Side-chain changes in a minibinder against a Streptomycetaceae antitoxin

The surface this binder covers is a mostly helical stretch in the C-terminal half of an antitoxin from Streptomycetaceae. It includes a connecting loop and mixes alanines and larger hydrophobic residues with serines, threonines and charged side chains. The binder is an 82-residue helical protein that meets it mainly through helices 2, 3 and 4.

Target sequence: MRVPEIVTVSDARSGLSRILAELAEAGPEAEPVLIGAHRKAQGVLLSIEAYESLTGRATRREAVESATGSLAAEGLRPTAASDQDAEAFVRGSLSAEEMVDRALARHHPKTRREAG

Starting binder sequence: MEELLKEIEEIEKEYEGSEDPLIKILIRILKRRIKTSGNLDAMLIAVLIGADLIDNPELIRKLKKAVMKMMKKEEAKAAKNN

Predicted structure:
Amino acid sequence: MRVPEIVTVSDARSGLSRILAELAEAGPEAEPVLIGAHRKAQGVLLSIEAYESLTGRATRREAVESATGSLAAEGLRPTAASDQDAEAFVRGSLSAEEMVDRALARHHPKTRREAG
Amino acid sequence: MEELLKEIEEIEKEYEGSEDPLIKILIRILKRRIKTSGNLDAMLIAVLIGADLIDNPELIRKLKKAVMKMMKKEEAKAAKNN
């Protein structure tokens, strides 16, 4: 069976510092280290960067879908600009705060001049 | 989360006289989210979408500030206890 290497509990214990160093060196794309028996993984070690990436994208996607669904329940749809910023937010290249600030900037150029 | 709800309700009262139904809809969405999941990122995204639809930057800044304040509070709690 073609799977990532499974490390025994004993070997993980003996080599934990080395495993952590290798995970940190490889970064967010580091291949997970499986811990368990030869045929059955019981646990997984991830770099902290990989863990944050996995949980971050799914969480951000869920937030966008939830907000969009709430608007849809009221008959509203996001603008194309909002959709583009939301995709960047899901990818992690834009924070939620930055998204709001960008939207505020889009809707102010003439109001700022007129208000004076 | 109760603090955030109180702040949203204060903002709601401030805009109670508005004829713009989108303001009422956005506030209703935020209040519902507080009561069901409390997902603060989803609330900021709803504020984002509202900013593009409503064109009321003062309201949007108030809503953003309220949500961000709660986010910072929750982050401080998590860091202290974890």

Every structure and every shift in binding described here comes from computation, and none has been checked by experiment. Each round makes one mutation in the working design, meaning the best binder so far, and is judged against that design.

Round 1. With D41Y, the binder's predicted grip on the target neither tightens nor loosens. Asp41, in binder helix 3, lies against the target's Phe89. Tyrosine keeps that contact and also reaches the target's Ala96, while farther along the helix a hydrogen bond appears between the backbone of binder Ala51 and target His107. An aromatic ring seems a natural neighbour for phenylalanine, but the added contacts bring no clear benefit, and the starting sequence remains the working design.

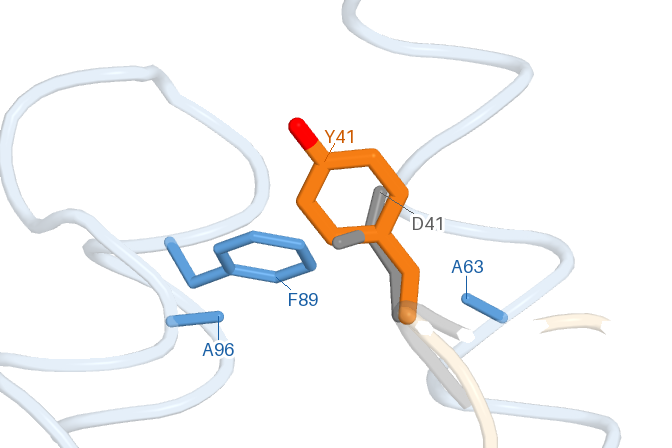
D41Y beside target Ala63, Phe89 and Ala96, with the old side chain in gray, the new one in orange and the target's residues in blue. Throughout, dashed lines are the polar contacts of just the one model drawn; some don't hold up in repeat predictions, and the text doesn't count them.

Round 2. In the event of L22M, affinity for the target will probably stay put. Leu22, in binder helix 2, touches Leu76 in the target's loop, and methionine does the same. The backbone hydrogen bond from binder Ala51 to target His107 shows up here too. One hydrophobic side chain apparently stands in for another of similar size, and Leu22 stays.

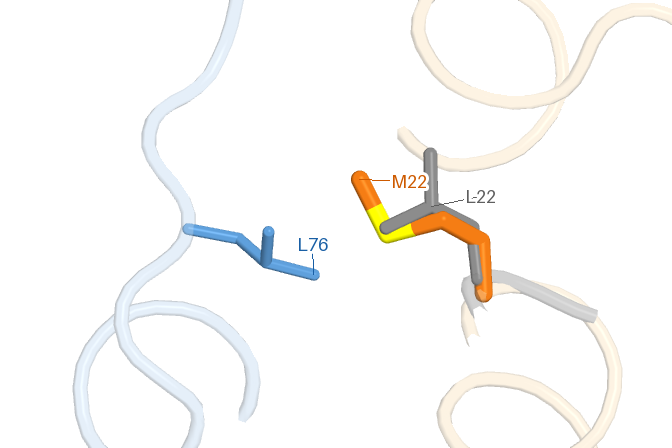
L22M next to the target's Leu76.

Round 3. For D55Q, the model suggests that affinity stays where it was. Asp55 sits in the binder loop between helices 3 and 4, resting against the target's His107. Glutamine preserves that contact without the negative charge, so the charge seems to matter little. Binder Arg61 also loses touch with target Leu104, at no evident net cost. The mutation is not carried forward.

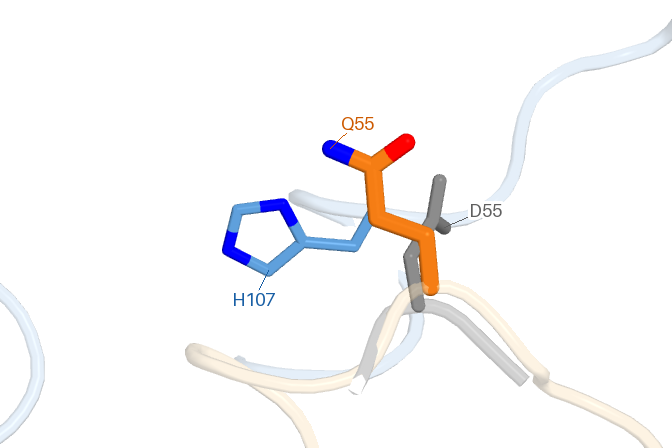
D55Q next to the target's His107.

Round 4. Computationally, the binder carrying I49Y binds far better than the working design. Ile49, in binder helix 3, contacts the target's Leu71 and Pro78. Tyrosine retains these, extends to Ala67, Thr68 and Ser82, and forms a hydrogen bond with Thr68. The likely explanation is that the ring fills a largely hydrophobic recess that isoleucine only enters, with the hydroxyl finding a polar partner inside. Binder Leu53 gives up its contact with target Leu76, which appears a small price. I49Y joins the working design.

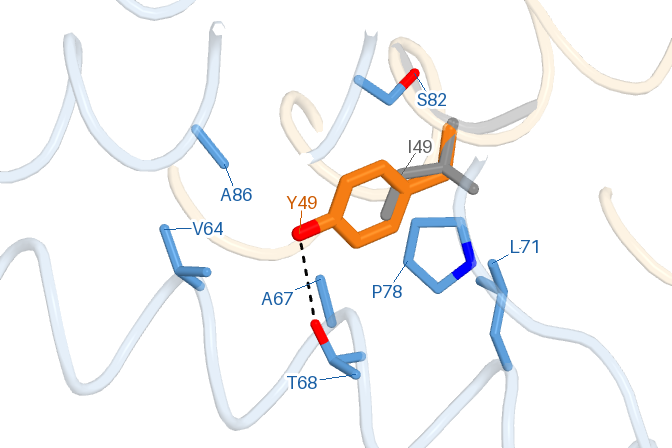
I49Y among target Val64, Ala67, Thr68, Leu71, Pro78, Ser82 and Ala86.

Round 5. Variant Y49V gives a large predicted loss of affinity. Valine touches only the target's Leu71 and Pro78, as isoleucine did, and forfeits the packing against Ala67, Thr68 and Ser82 along with the hydrogen bond. Elsewhere, binder Leu53 returns to target Leu76, and binder Arg61 leaves target Leu104. A short, beta-branched side chain seems unable to span this site, however hydrophobic it is. Tyr49 is retained.

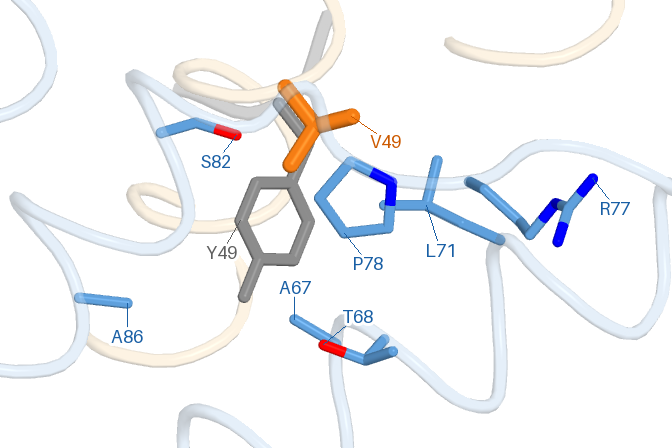
Y49V among target Ala67, Thr68, Leu71, Arg77, Pro78, Ser82 and Ala86.

Round 6. So here is how A51T fares: it is predicted to bind the target worse. In the working design, Ala51 of binder helix 3 makes a backbone hydrogen bond to the target's His107. Threonine keeps the bond and adds contacts with target Ala103 and Leu104, so the contacts alone do not explain the decline. Threonine is a poorer helix former than alanine, and it may also bring a hydroxyl into a tight, nonpolar spot. Ala51 stays.

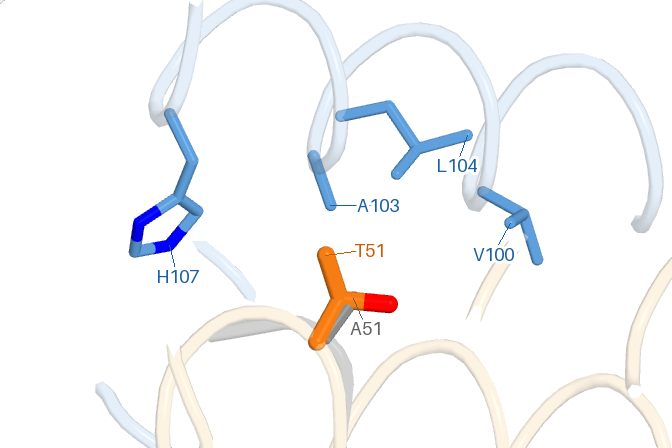
A51T with target Val100, Ala103, Leu104 and His107.

Round 7. With A51P, the predicted grip loosens drastically. The complex can no longer be modelled reliably, so there are no trustworthy new contacts to compare with alanine's backbone bond to target His107. Proline lacks the amide hydrogen that a helix needs and tends to introduce a kink. It plausibly distorts binder helix 3, which also carries Tyr49 and Asp52, and the working design keeps its alanine.

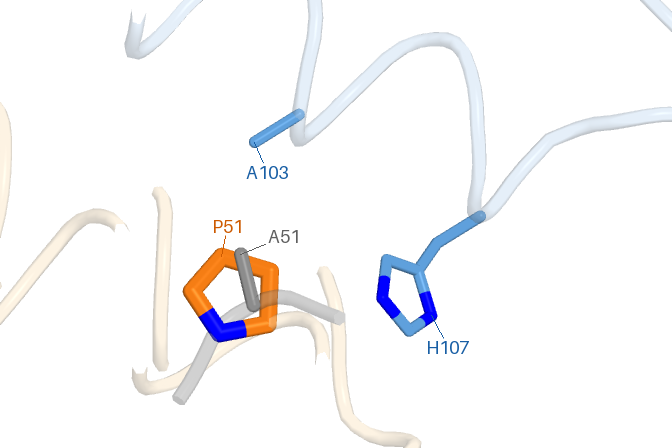
A51P with target Ala103 and His107.

Round 8. If R28K is made, affinity is expected to hold steady. Arg28, in binder helix 2, forms a salt bridge with the target's Glu74. Lysine maintains the bridge and also lies against the glutamate. Either positive side chain appears to serve, although this swap cannot tell us what the charge itself is worth. Arg28 remains.

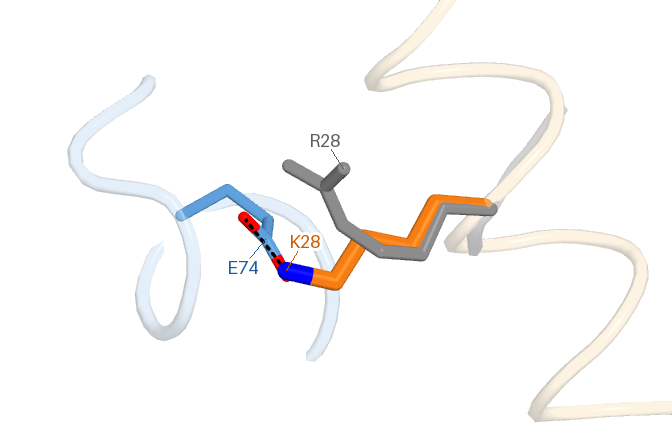
R28K facing the target's Glu74.

Round 9. The model suggests that K64L leaves affinity about unchanged. Lys64, in binder helix 4, lies along the target's Glu97 and Val100 and makes salt bridges to Glu97 and Asp101. Leucine exchanges this arrangement for hydrophobic contact with Val100 and Leu104. The wider interface shifts as well: binder Tyr49 gains target Ala86 and binder Leu53 regains target Leu76, while binder Val47 parts from target Val100 and binder Ile60 and Arg61 part from target Leu104. The gains and losses may simply cancel, and Lys64 is kept.

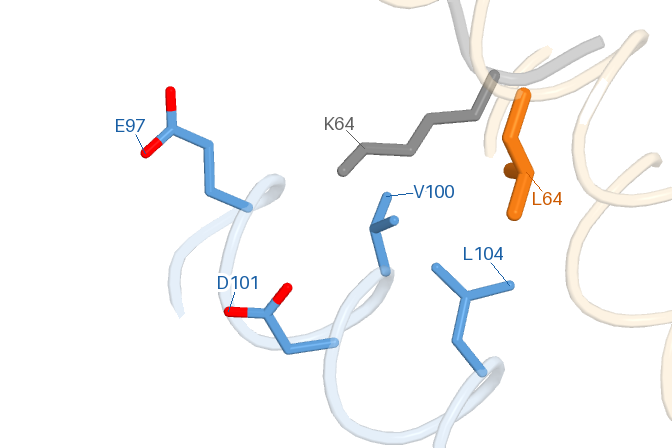
K64L with target Glu97, Val100, Asp101 and Leu104.

Round 10. In the calculation, the binder carrying Y49M binds less well than the working design. Methionine is long enough to touch the target's Ala67, Thr68, Leu71 and Pro78, but it misses Ser82 and makes no hydrogen bond to Thr68. New contacts from binder Leu48 to target Ala103 and from binder Leu53 to target Leu76 do not make up the difference. The setback is smaller than with valine, which suggests that reach supplies part of tyrosine's advantage and that the ring, the hydroxyl or both supply the rest. Tyr49 stays.

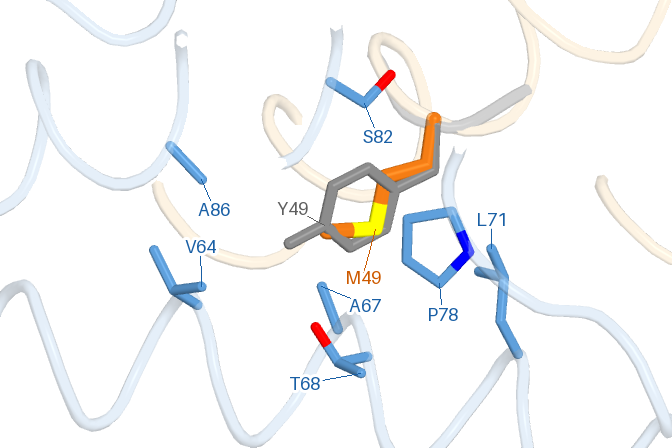
Y49M among target Val64, Ala67, Thr68, Leu71, Pro78, Ser82 and Ala86.

Round 11. Variant L22V comes out level in predicted affinity. The shorter valine only grazes the target's Leu76, against which leucine sits, but nearby binder Ile25 now makes contact there. Either the neighbour compensates or the original contact contributes little, and both readings fit the neutral result with methionine. The working design keeps Leu22.

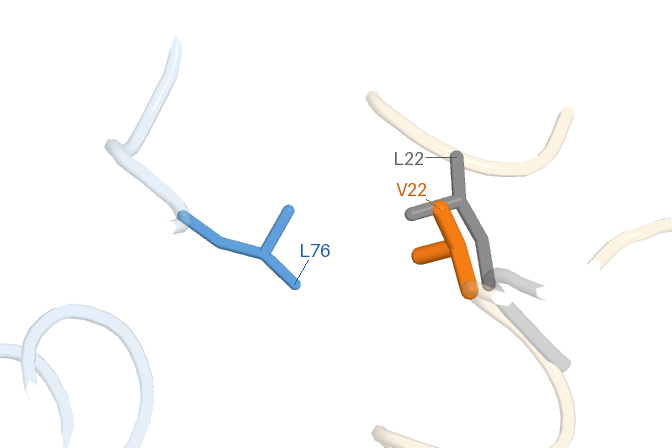
L22V next to the target's Leu76.

Round 12. Here is the story with R33M: it is predicted to bind the target better. In the working design, Arg33 of binder helix 2 is hydrogen-bonded to the target's Ser66 and Ser70. Methionine gives up those bonds and settles against Ala67. Partly burying a charge is costly, and neutral serine hydroxyls may not repay arginine for the water it loses. The gain could come from removing that cost or from the new hydrophobic contact, and this round alone cannot separate them. R33M is carried forward alongside I49Y.

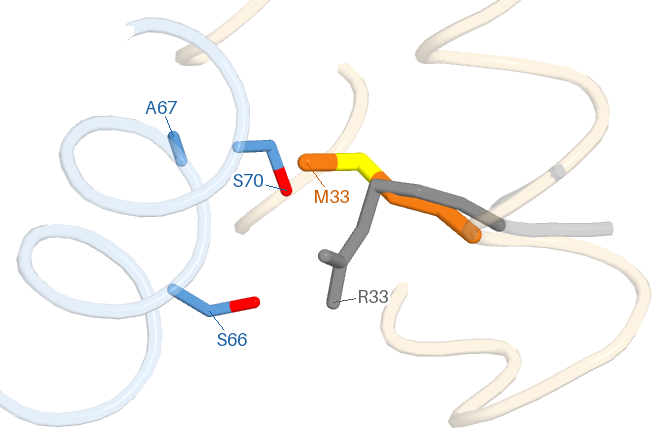
R33M with target Ser66, Ala67 and Ser70.

Round 13. With D41E, the modelled grip is no tighter and no looser. Glutamate adds a methylene but has the same charge as aspartate, and it rests on the same target residue, Phe89. Taken with the earlier tyrosine, this suggests that binder position 41 accepts quite different side chains. Asp41 stays.

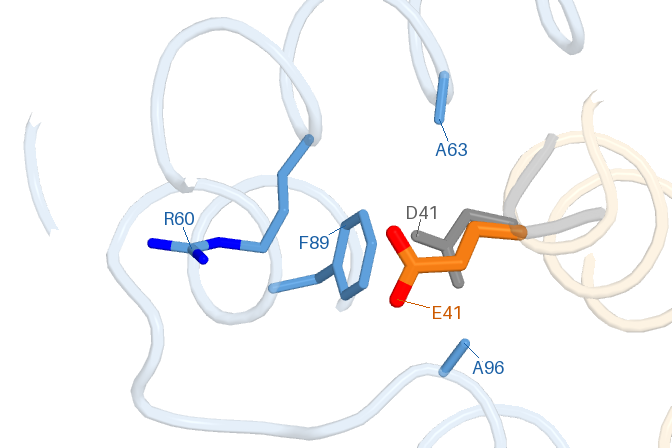
D41E with target Arg60, Ala63, Phe89 and Ala96.

Round 14. With I60L in place, affinity for the target is expected to fall. Ile60, in binder helix 4, contacts the target's Leu104, and so does leucine, so the contacts offer no explanation. Moving the branch point may spoil the fit against Leu104 or among the binder's own helices. Ile60 is retained.

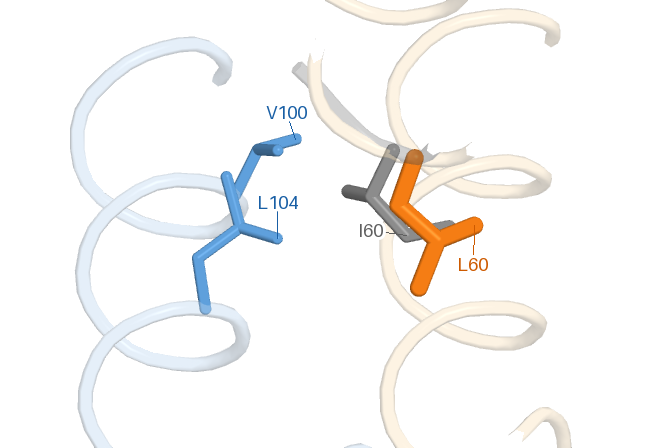
I60L with target Val100 and Leu104.

Round 15. The model suggests that L48A leaves affinity higher than before. Leu48, in binder helix 3, touches the target's Ser82, Met99 and Val100. Alanine loses Ser82 but still reaches Met99 and Val100. That a methyl group can do so implies that the helices are close here, so leucine may have been crowding the interface. Alanine is also an excellent helix former. L48A enters the working design.

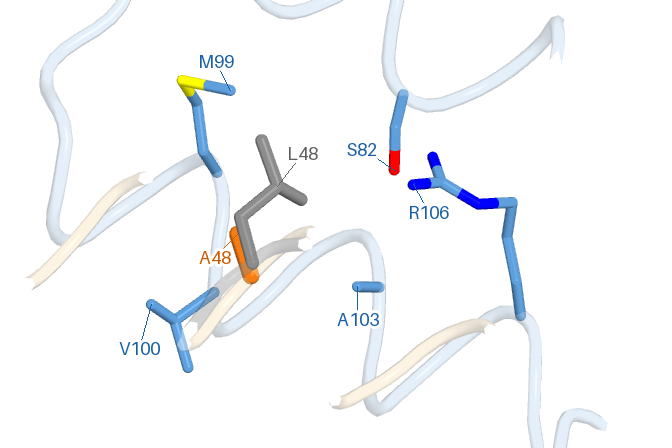
L48A among target Ser82, Met99, Val100, Ala103 and Arg106.

Round 16. Computationally, the binder carrying M33Q binds comparably to the working design. Where methionine sits against the target's Ala67, glutamine only brushes Ser66, Ala67 and Ser70. Since a polar side chain with so little contact does about as well, the gain in round 12 probably owes more to removing arginine's charge or bulk than to methionine's packing. Met33 is kept.

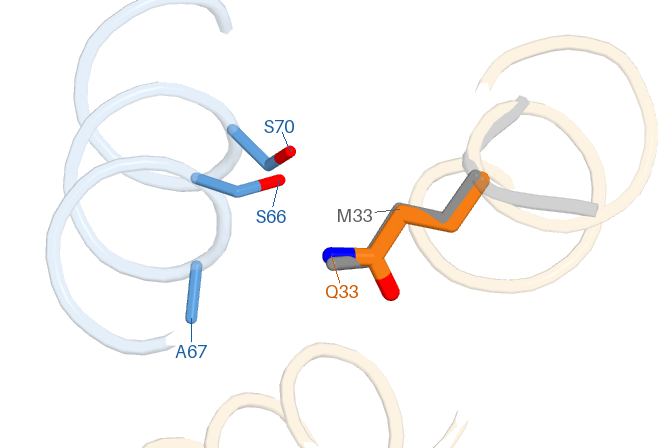
M33Q with target Ser66, Ala67 and Ser70.

The best design of the series carries R33M/L48A/I49Y. It is predicted to bind far better than the starting sequence, and its interface is modelled with confidence.

Final binder sequence: MEELLKEIEEIEKEYEGSEDPLIKILIRILKRMIKTSGNLDAMLIAVAYGADLIDNPELIRKLKKAVMKMMKKEEAKAAKNN

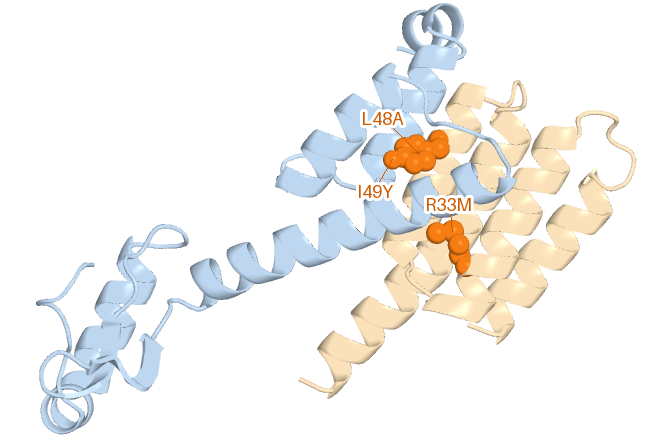
The whole final complex, with the target in pale blue, the binder in pale orange and the side chains of R33M/L48A/I49Y as orange spheres.

What the predictions favor against this target is an interface centred on binder helix 3, with side-chain size matched to the room available. The strongest preference is for tyrosine at position 49, long enough to span the target's Ala67, Leu71, Pro78 and Ser82 and able to hydrogen-bond with Thr68. Close by, at binder positions 48 and 51, small, helix-friendly alanine does best among the residues tried. Binder Ala42, Leu44, Ile45 and Val47 cover further hydrophobic surface, and Asp52 makes hydrogen bonds to target Thr79 and Ser82 and a salt bridge to Arg106, though none of these binder positions is varied here.

On the flanking binder helices, the predictions favor an uncharged residue such as methionine or glutamine at 33, and isoleucine over leucine at 60. Binder Arg28 and Arg32 pair with target Glu74, and binder Lys64 with target Glu97 and Asp101, although lysine at 28 or leucine at 64 does about as well. Binder positions 22 and 41 tolerate the substitutions tried. For predicted affinity, the things most worth avoiding are a short, branched side chain at 49 and proline at 51, followed by methionine at 49, threonine at 51, arginine at 33 and leucine at 48 or 60.